Mutating a minibinder against a pentacotripeptide-repeat protein from Arundo donax

The target is the pentacotripeptide-repeat region of a PRORP domain-containing protein from Arundo donax, and the starting design is a 63-residue minibinder. Every structure and outcome described here is a prediction from a structural model, and none has been verified by measurement.

Target sequence: MINAYATSGLHNEAKIVFQEMQESGHAPDSLSYLALIRAYTEGKCYTEAEEAIQMMLNSNITPSCPHFSHLIFAFLREGQIGEAQRMYNQMKETGLAPDLACCRMLMRVYLEQGLVDEGISLFETTCRG

Starting design: SRSYFIQQLESMLKYLVDEAIAEADDDGSSSSSAESRERLVENAKRFYEAYKEREEEEERRRR

Structure prediction before any mutation:
Amino acid sequence: MINAYATSGLHNEAKIVFQEMQESGHAPDSLSYLALIRAYTEGKCYTEAEEAIQMMLNSNITPSCPHFSHLIFAFLREGQIGEAQRMYNQMKETGLAPDLACCRMLMRVYLEQGLVDEGISLFETTCRG
Amino acid sequence: SRSYFIQQLESMLKYLVDEAIAEADDDGSSSSSAESRERLVENAKRFYEAYKEREEEEERRRR
Repeated sequence: MINAYATSGLHNEAKIVFQEMQESGHAPDSLSYLALIRAYTEGKCYTEAEEAIQMMLNSNITPSCPHFSHLIFAFLREGQIGEAQRMYNQMKETGLAPDLACCRMLMRVYLEQGLVDEGISLFETTCRG
Repeated sequence: SRSYFIQQLESMLKYLVDEAIAEADDDGSSSSSAESRERLVENAKRFYEAYKEREEEEERRRR
């Protein structure tokens, strides 16, 4: 249900269904949070998407790369490189490494902006293990 | 080996440049996209050269 709303860009509907799940006593799982984050990100509700990640952590549900990368991609598309970097650093603090798609998107933006040191660090972290 | 990592870097940079070129063809807009491609290519060269210098300095320190 929540994932269908995320695909259609119906972030308000996804929020309502997620809230109804919580009110009925059903604990949201990792996939429910991912769908919510996708819906918020598609709706450009970036603050709400970040809050969903924090709710996830506060509920002792471990995030995965997609939970962070949706926000990273959105910030990069909006030109908010500092915010994307902050999300990437939070991903690393959680113990996660970016997948190939996330790495390529970050690297492209770093190169477009001439951020050579950041690009080298990303390449070393990702391609050397 | 460092040669292997240099080849991986070249492949990554080539992929990103080719992707930027393909996006310009799809958009049909030339001036803004052309400037972005030129900037990407130039910065990819700078990135490649800086990485090689870092690798050479690390080799000297390990000797």

The binder lays two helices across a mostly helical surface near the end of the target sequence. On its first helix, Phe5, Leu9 and Leu13 rest against the target's Arg128, Phe123 and Leu111, respectively. The binder's Tyr15 and Leu16 lie by the target's Arg104, while its Glu19 and Glu23 form salt bridges with the target's Arg108.

On the second helix, the binder's Leu40 and Asn43 meet the target around Leu111, and its Phe47 covers a nonpolar patch running from the target's Met107 to Ile120. Further along, the binder's Tyr51, Arg54 and Glu55 face the target's Ile120, Glu124 and Arg128. Each mutant is made from the current lead and compared with it, beginning with this design.

For the L16A mutant, we'd expect weaker binding than the current lead's. Leu16, on the binder's first helix, packs against the target's Arg104, Met107 and Arg108. Arginine has a charged tip but a hydrocarbon stem, so these residues can offer a leucine a largely nonpolar seat. Alanine is probably too short to fill it, although the model cannot place this mutant reliably enough to show new contacts. Leucine stays.

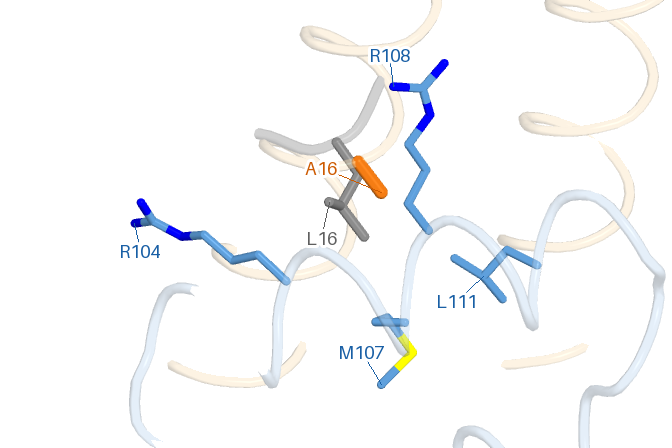
L16A beside the target's Arg104, Met107, Arg108 and Leu111, with the old side chain in gray, the new one in orange and target residues in blue. Throughout, dashed lines are the polar contacts of just the one model drawn; a bond that most other predictions lack is treated as absent in the text.

With Q8R/L16E, predicted binding suffers. The binder's Gln8, also on the first helix, only grazes the target's Phe123 and Cys127. A glutamate at binder position 16 might seem a good partner for the nearby target arginines, but it also brings a charge up against the target's Met107. No dependable pose emerges, and either mutation could be responsible. Both are dropped.

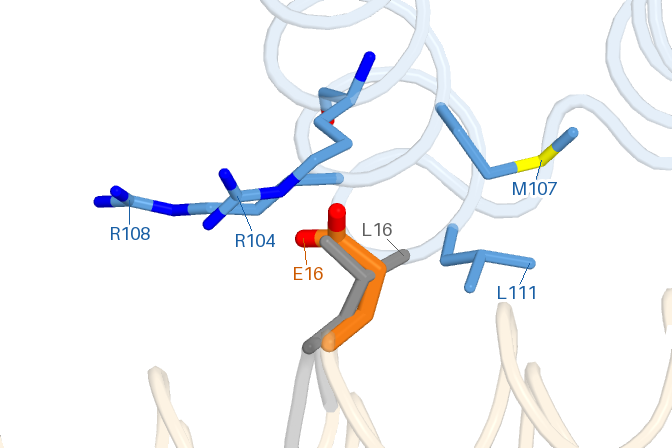
The L16E mutation with the target's Arg104, Met107, Arg108 and Leu111.

The affinity of L13V/E55S is estimated to be lower than that of the current lead. Valine shortens the binder side chain that reaches the target's Leu111. Serine removes Glu55 from the second helix, where it pairs with the target's Arg128 but also sits near the like-charged Glu124. Lost packing or a lost salt bridge could explain the result, but the mutant's placement is uncertain and the effects cannot be separated. Neither mutation is kept.

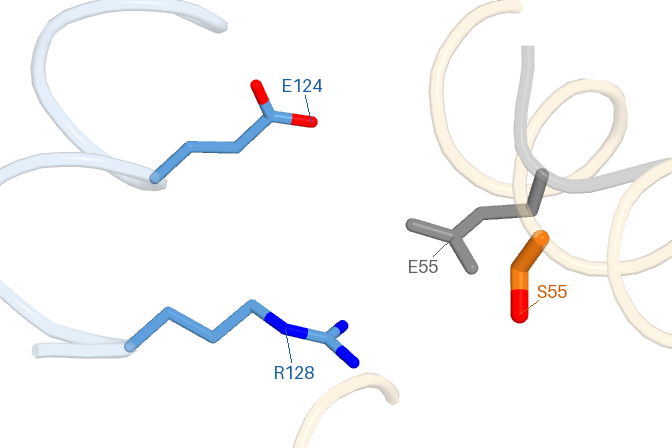
The E55S mutation with the target's Glu124 and Arg128.

Given F5L, the binder will likely bind the target no differently. Leucine leans on the target's Arg128 as phenylalanine does, suggesting that this spot near the start of the first helix does not require an aromatic ring. The hydrogen bond from the binder's Tyr51 to that arginine disappears without an evident cost. The lead keeps Phe5.

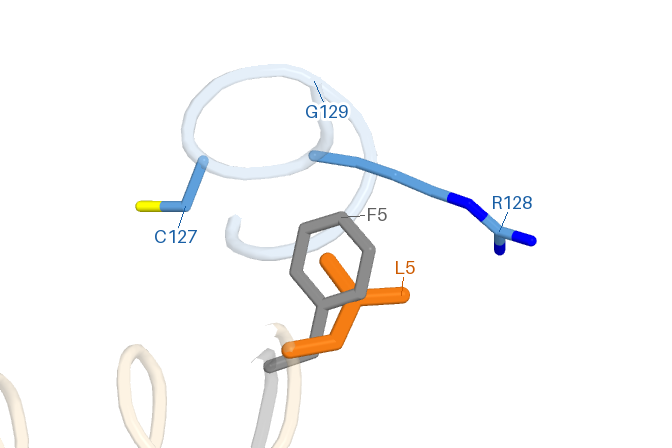
F5L beside the target's Cys127, Arg128 and Gly129.

Next is R2M/L16I, and the predicted call is enhanced binding. Binder position 2 has no lasting contact with the target as either arginine or methionine. At position 16, isoleucine keeps the target's Met107 and Arg108 and trades Arg104 for Leu111, while the binder's Met12 picks up the target's Cys103. A branched nonpolar side chain turned toward a more hydrophobic neighbor is a plausible source of the gain, though neither mutation is tested alone. This mutant becomes the current lead.

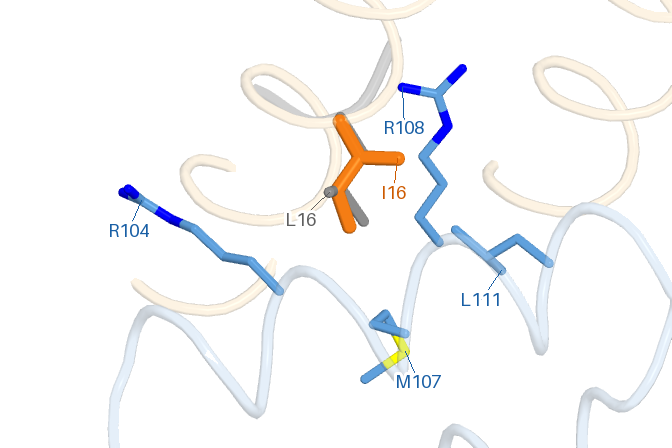
The L16I mutation with the target's Arg104, Met107, Arg108 and Leu111.

For F5Y, we'd expect binding on par with the current lead's. Tyrosine rests on the target's Arg128 just as phenylalanine does, and its hydroxyl finds no new partner. Elsewhere the binder's Phe47 loses touch with the target's Val116. With no gain, the mutation is set aside.

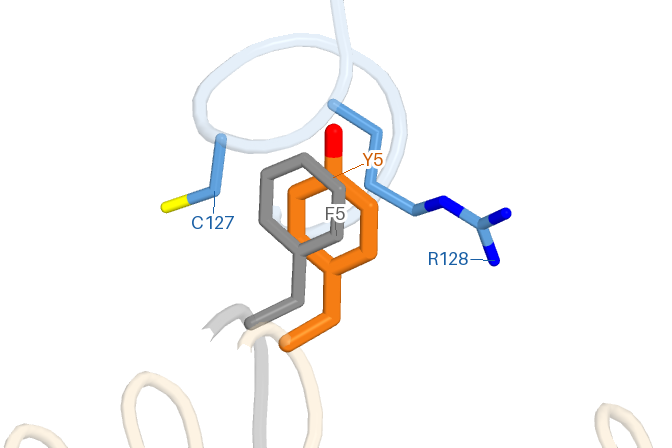
F5Y beside the target's Cys127 and Arg128.

With M12W, binding is predicted to suffer. Met12, midway along the binder's first helix, sits against the target's Cys103 and Met107. Tryptophan keeps these and extends to Phe123 and Cys127, and the binder's Glu19 gains a salt bridge to the target's Arg104. These added contacts do not explain the decline. Possibly a rigid ring system fits this space less comfortably than a flexible chain. Methionine stays.

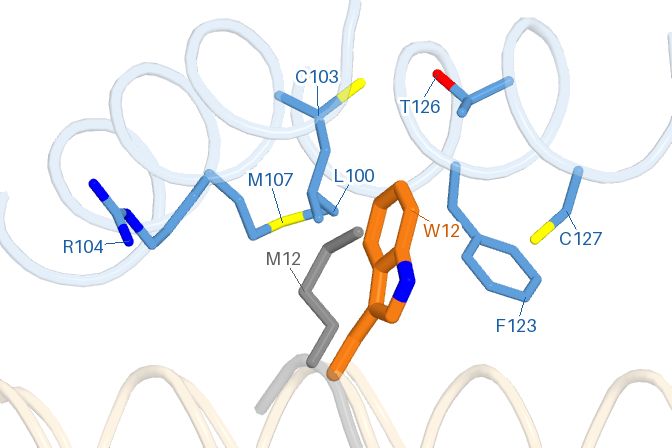
M12W among the target's Leu100, Cys103, Arg104, Met107, Phe123, Thr126 and Cys127.

The affinity of R54K is estimated to be close to that of the current lead. In the lead, Arg54 on the binder's second helix touches the target's Ile120 and forms a salt bridge with Glu124. Lysine preserves the bridge, gives up the packing and comes near the target's positively charged Arg128. Retaining the charge pair seems to be enough. The lead keeps arginine.

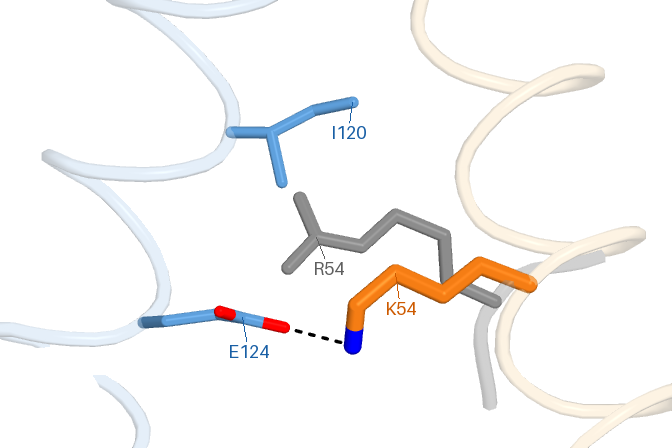
R54K beside the target's Ile120 and Glu124.

Given Q8L/A50K, the binder will likely bind the target better. The binder's Gln8 now lies on the target's Phe123, and leucine replaces its polar amide with a nonpolar group that also reaches Cys127. On the second helix, Ala50 hardly reaches the target's Val116 and Ile120, whereas lysine lays its stem on Ile120 and pairs its charge with Asp117. The binder's Met12 also gains the target's Phe123. Both mutations suit their surroundings, and this comparison cannot divide the credit. They go forward together in the current lead.

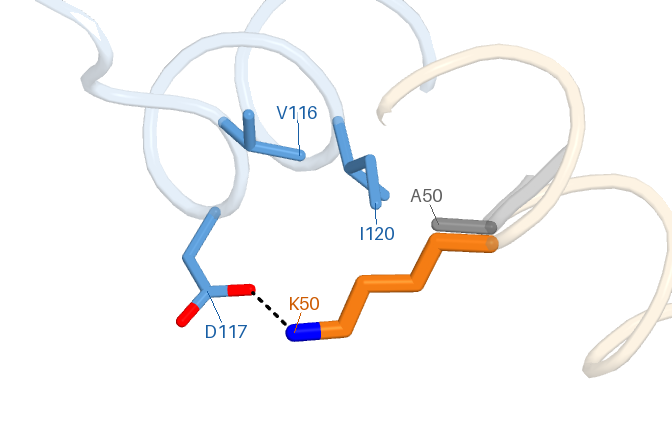
The A50K mutation with the target's Val116, Asp117 and Ile120.

F5Y comes up again, now on the updated lead, and the predicted call is no effect on binding. Either ring packs against the target's Arg128. Together with the leucine result, this suggests that binder position 5 accepts a range of bulky side chains. Phenylalanine is retained.

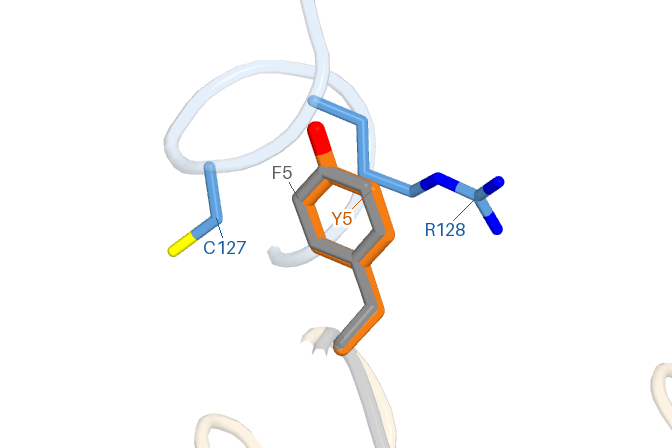
F5Y on the updated lead, with the target's Cys127 and Arg128.

For A44Y, we'd expect much weaker binding than the current lead's. Ala44 sits on the binder's second helix, just brushing the target's Leu111. Such light contact might look like room to grow, but alanine may instead be all that fits there. Tyrosine probably crowds the target or the binder's own helices, though the model offers no trustworthy arrangement in which to check this. The mutation is discarded.

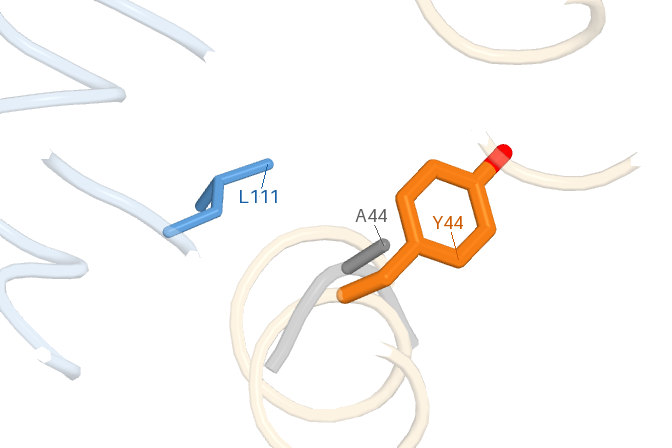
A44Y beside the target's Leu111.

With F47V, predicted binding improves. The binder's Phe47 spreads over the target's Met107, Leu111, Val116, Gly119 and Ile120, while valine touches only Leu111 and Val116. At the same time, the binder's Leu13 gains the target's Met107. One reading is that the smaller side chain lets the first helix settle into space the ring occupied, so that a snug fit matters more than broad reach. Val47 joins the current lead.

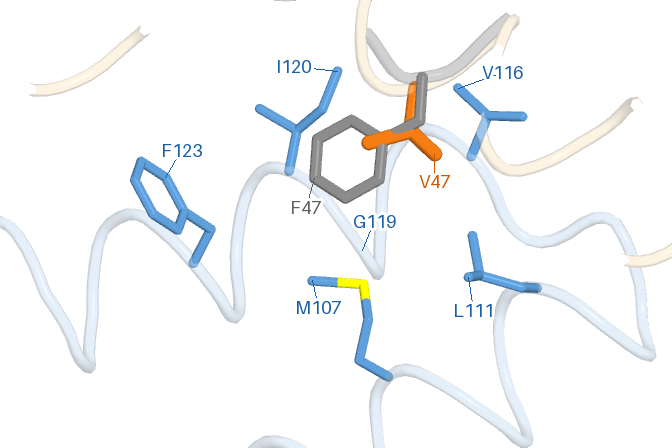
F47V among the target's Met107, Leu111, Val116, Gly119, Ile120 and Phe123.

The affinity of L8D is estimated to be lower than that of the current lead. The binder's Leu8 covers the target's Phe123 and Cys127, but aspartate scarcely reaches Phe123. A short, charged side chain is presumably a poor match for this nonpolar patch. The binder's Arg39 also loses its hydrogen bond to the backbone of the target's Glu112. Gains elsewhere, from the binder's Ile16 to the target's Leu111 and from its Glu19 to the target's Arg108, apparently do not compensate. Leucine stays.

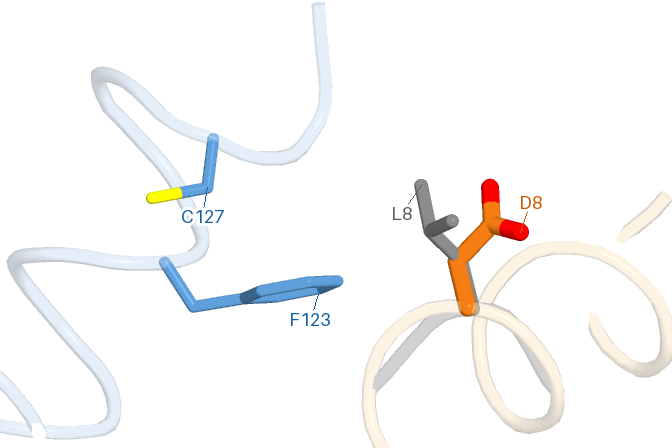
L8D beside the target's Phe123 and Cys127.

Given K50A/R54K, the binder will likely bind about as well as before. Returning binder position 50 to alanine removes the salt bridge to the target's Asp117 and most of the packing on Val116 and Ile120. Lys54 maintains the bridge to the target's Glu124, while the binder's Arg39 loses its backbone hydrogen bond to the target's Glu112. Since R54K alone was neutral earlier, Lys50 appears dispensable here, which hints that Leu8 supplied more of the Q8L/A50K gain. The lead is unchanged.

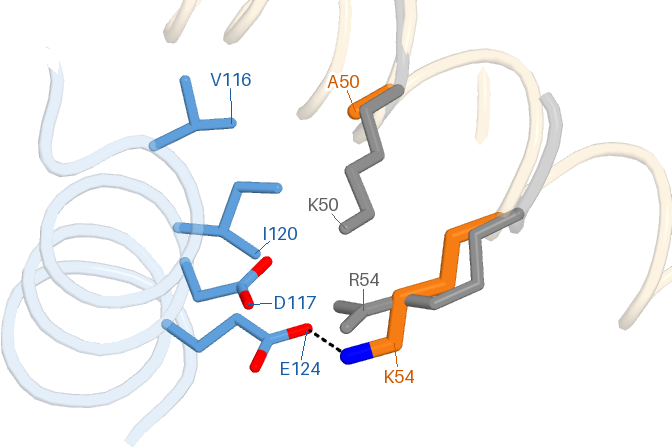
K50A/R54K with the target's Val116, Asp117, Ile120 and Glu124.

Next is R46Y, and the predicted call is reduced binding. Both arginine and tyrosine at this second-helix position touch the target's Val116, so the local contact says little. Further along, the binder's Tyr51 loses its packing on the target's Ile120, which may mean that the stiff ring shifts the helix. Arg46 is retained.

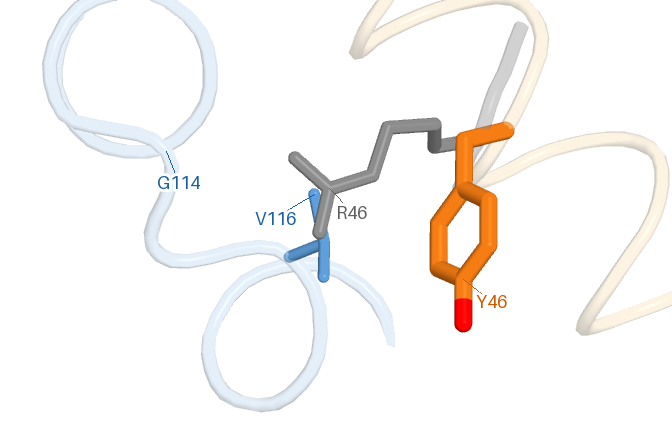
R46Y beside the target's Gly114 and Val116.

For M12A/R54N, we'd expect far weaker binding than the current lead's. In the lead, the binder's Met12 lies against the target's Cys103 and Phe123, and alanine makes no lasting contact. Asparagine at binder position 54 only skims the target's Ile120 and Glu124, giving up the salt bridge. The binder's Lys50 also loses the target's Asp117, although its Ile16 gains the target's Leu111. An emptied nonpolar site and broken charge pairs could both contribute, so neither mutation can take the blame alone. Both are dropped.

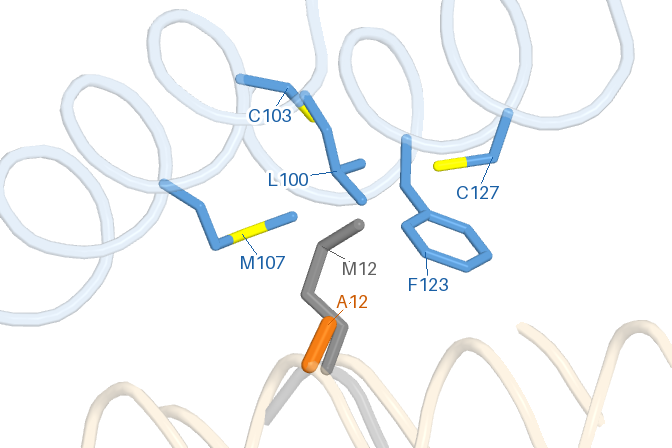
The M12A mutation with the target's Leu100, Cys103, Met107, Phe123 and Cys127.

With L13F, predicted binding suffers badly. The binder's Leu13 now fits against the target's Met107 and Leu111. Phenylalanine is also hydrophobic, so its size and flat shape are the likelier problem, but no reliable pose is available to confirm crowding. Valine here, paired with E55S, also fared worse, which is consistent with a site sized for leucine. The lead keeps it.

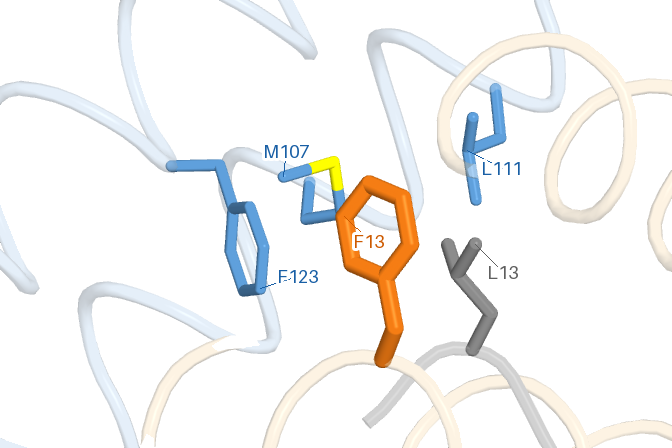
L13F beside the target's Met107, Leu111 and Phe123.

The affinity of L40I is estimated to be higher than that of the current lead. Leu40, on the binder's second helix, rests on the target's Leu111 and Glu112. Isoleucine holds these and adds Arg108, while the binder's Ile16 regains the target's Leu111. Moving the branch closer to the backbone seems to improve the fit without adding bulk. The mutation is kept.

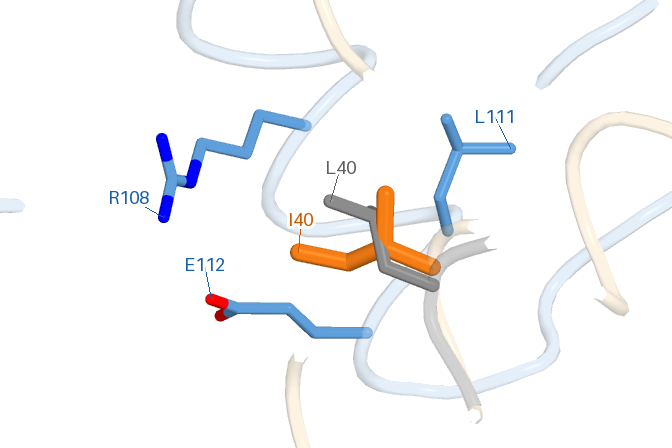
L40I beside the target's Arg108, Leu111 and Glu112.

The best design overall carries R2M/Q8L/L16I/L40I/F47V/A50K. It is predicted to bind far better than the starting design, and its interface is modelled with confidence.

Final design: SMSYFIQLLESMLKYIVDEAIAEADDDGSSSSSAESRERIVENAKRVYEKYKEREEEEERRRR

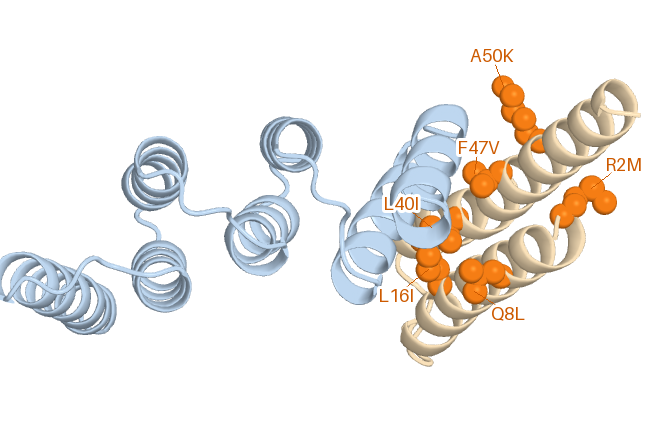
The whole final complex, with the target in pale blue, the binder in pale orange and side chains that differ from the start as orange spheres.

For this target, the predictions favor closely fitted aliphatic side chains around its Met107 and Leu111: on the binder, leucine at 13, isoleucine at 16 and 40, alanine at 44 and valine at 47. The target's patch of Cys103, Phe123 and Cys127 is best served by the binder's Leu8 and Met12, with Leu9 alongside. Binder position 5 is more tolerant, accepting phenylalanine, tyrosine or leucine.

Around this core, the favored design pairs the binder's Glu23 with the target's Arg108, and its Tyr51 and Glu55 with the target's Arg128. The binder's Ser36, Arg39 and Asn43 add hydrogen bonds around the target's Leu111 and Glu112, though none of these polar contacts is tested in isolation. Arginine or lysine at binder position 54 suits the target's Glu124, while the bridge from the binder's Lys50 to the target's Asp117 looks optional.

The predictions argue against large aromatic rings at binder positions 12, 13, 44, 46 and 47, against aspartate at 8 and alanine at 16, and, less certainly, against glutamate at 16 or alanine at 12. They favor side chains that match the available space over those that simply touch more of the target.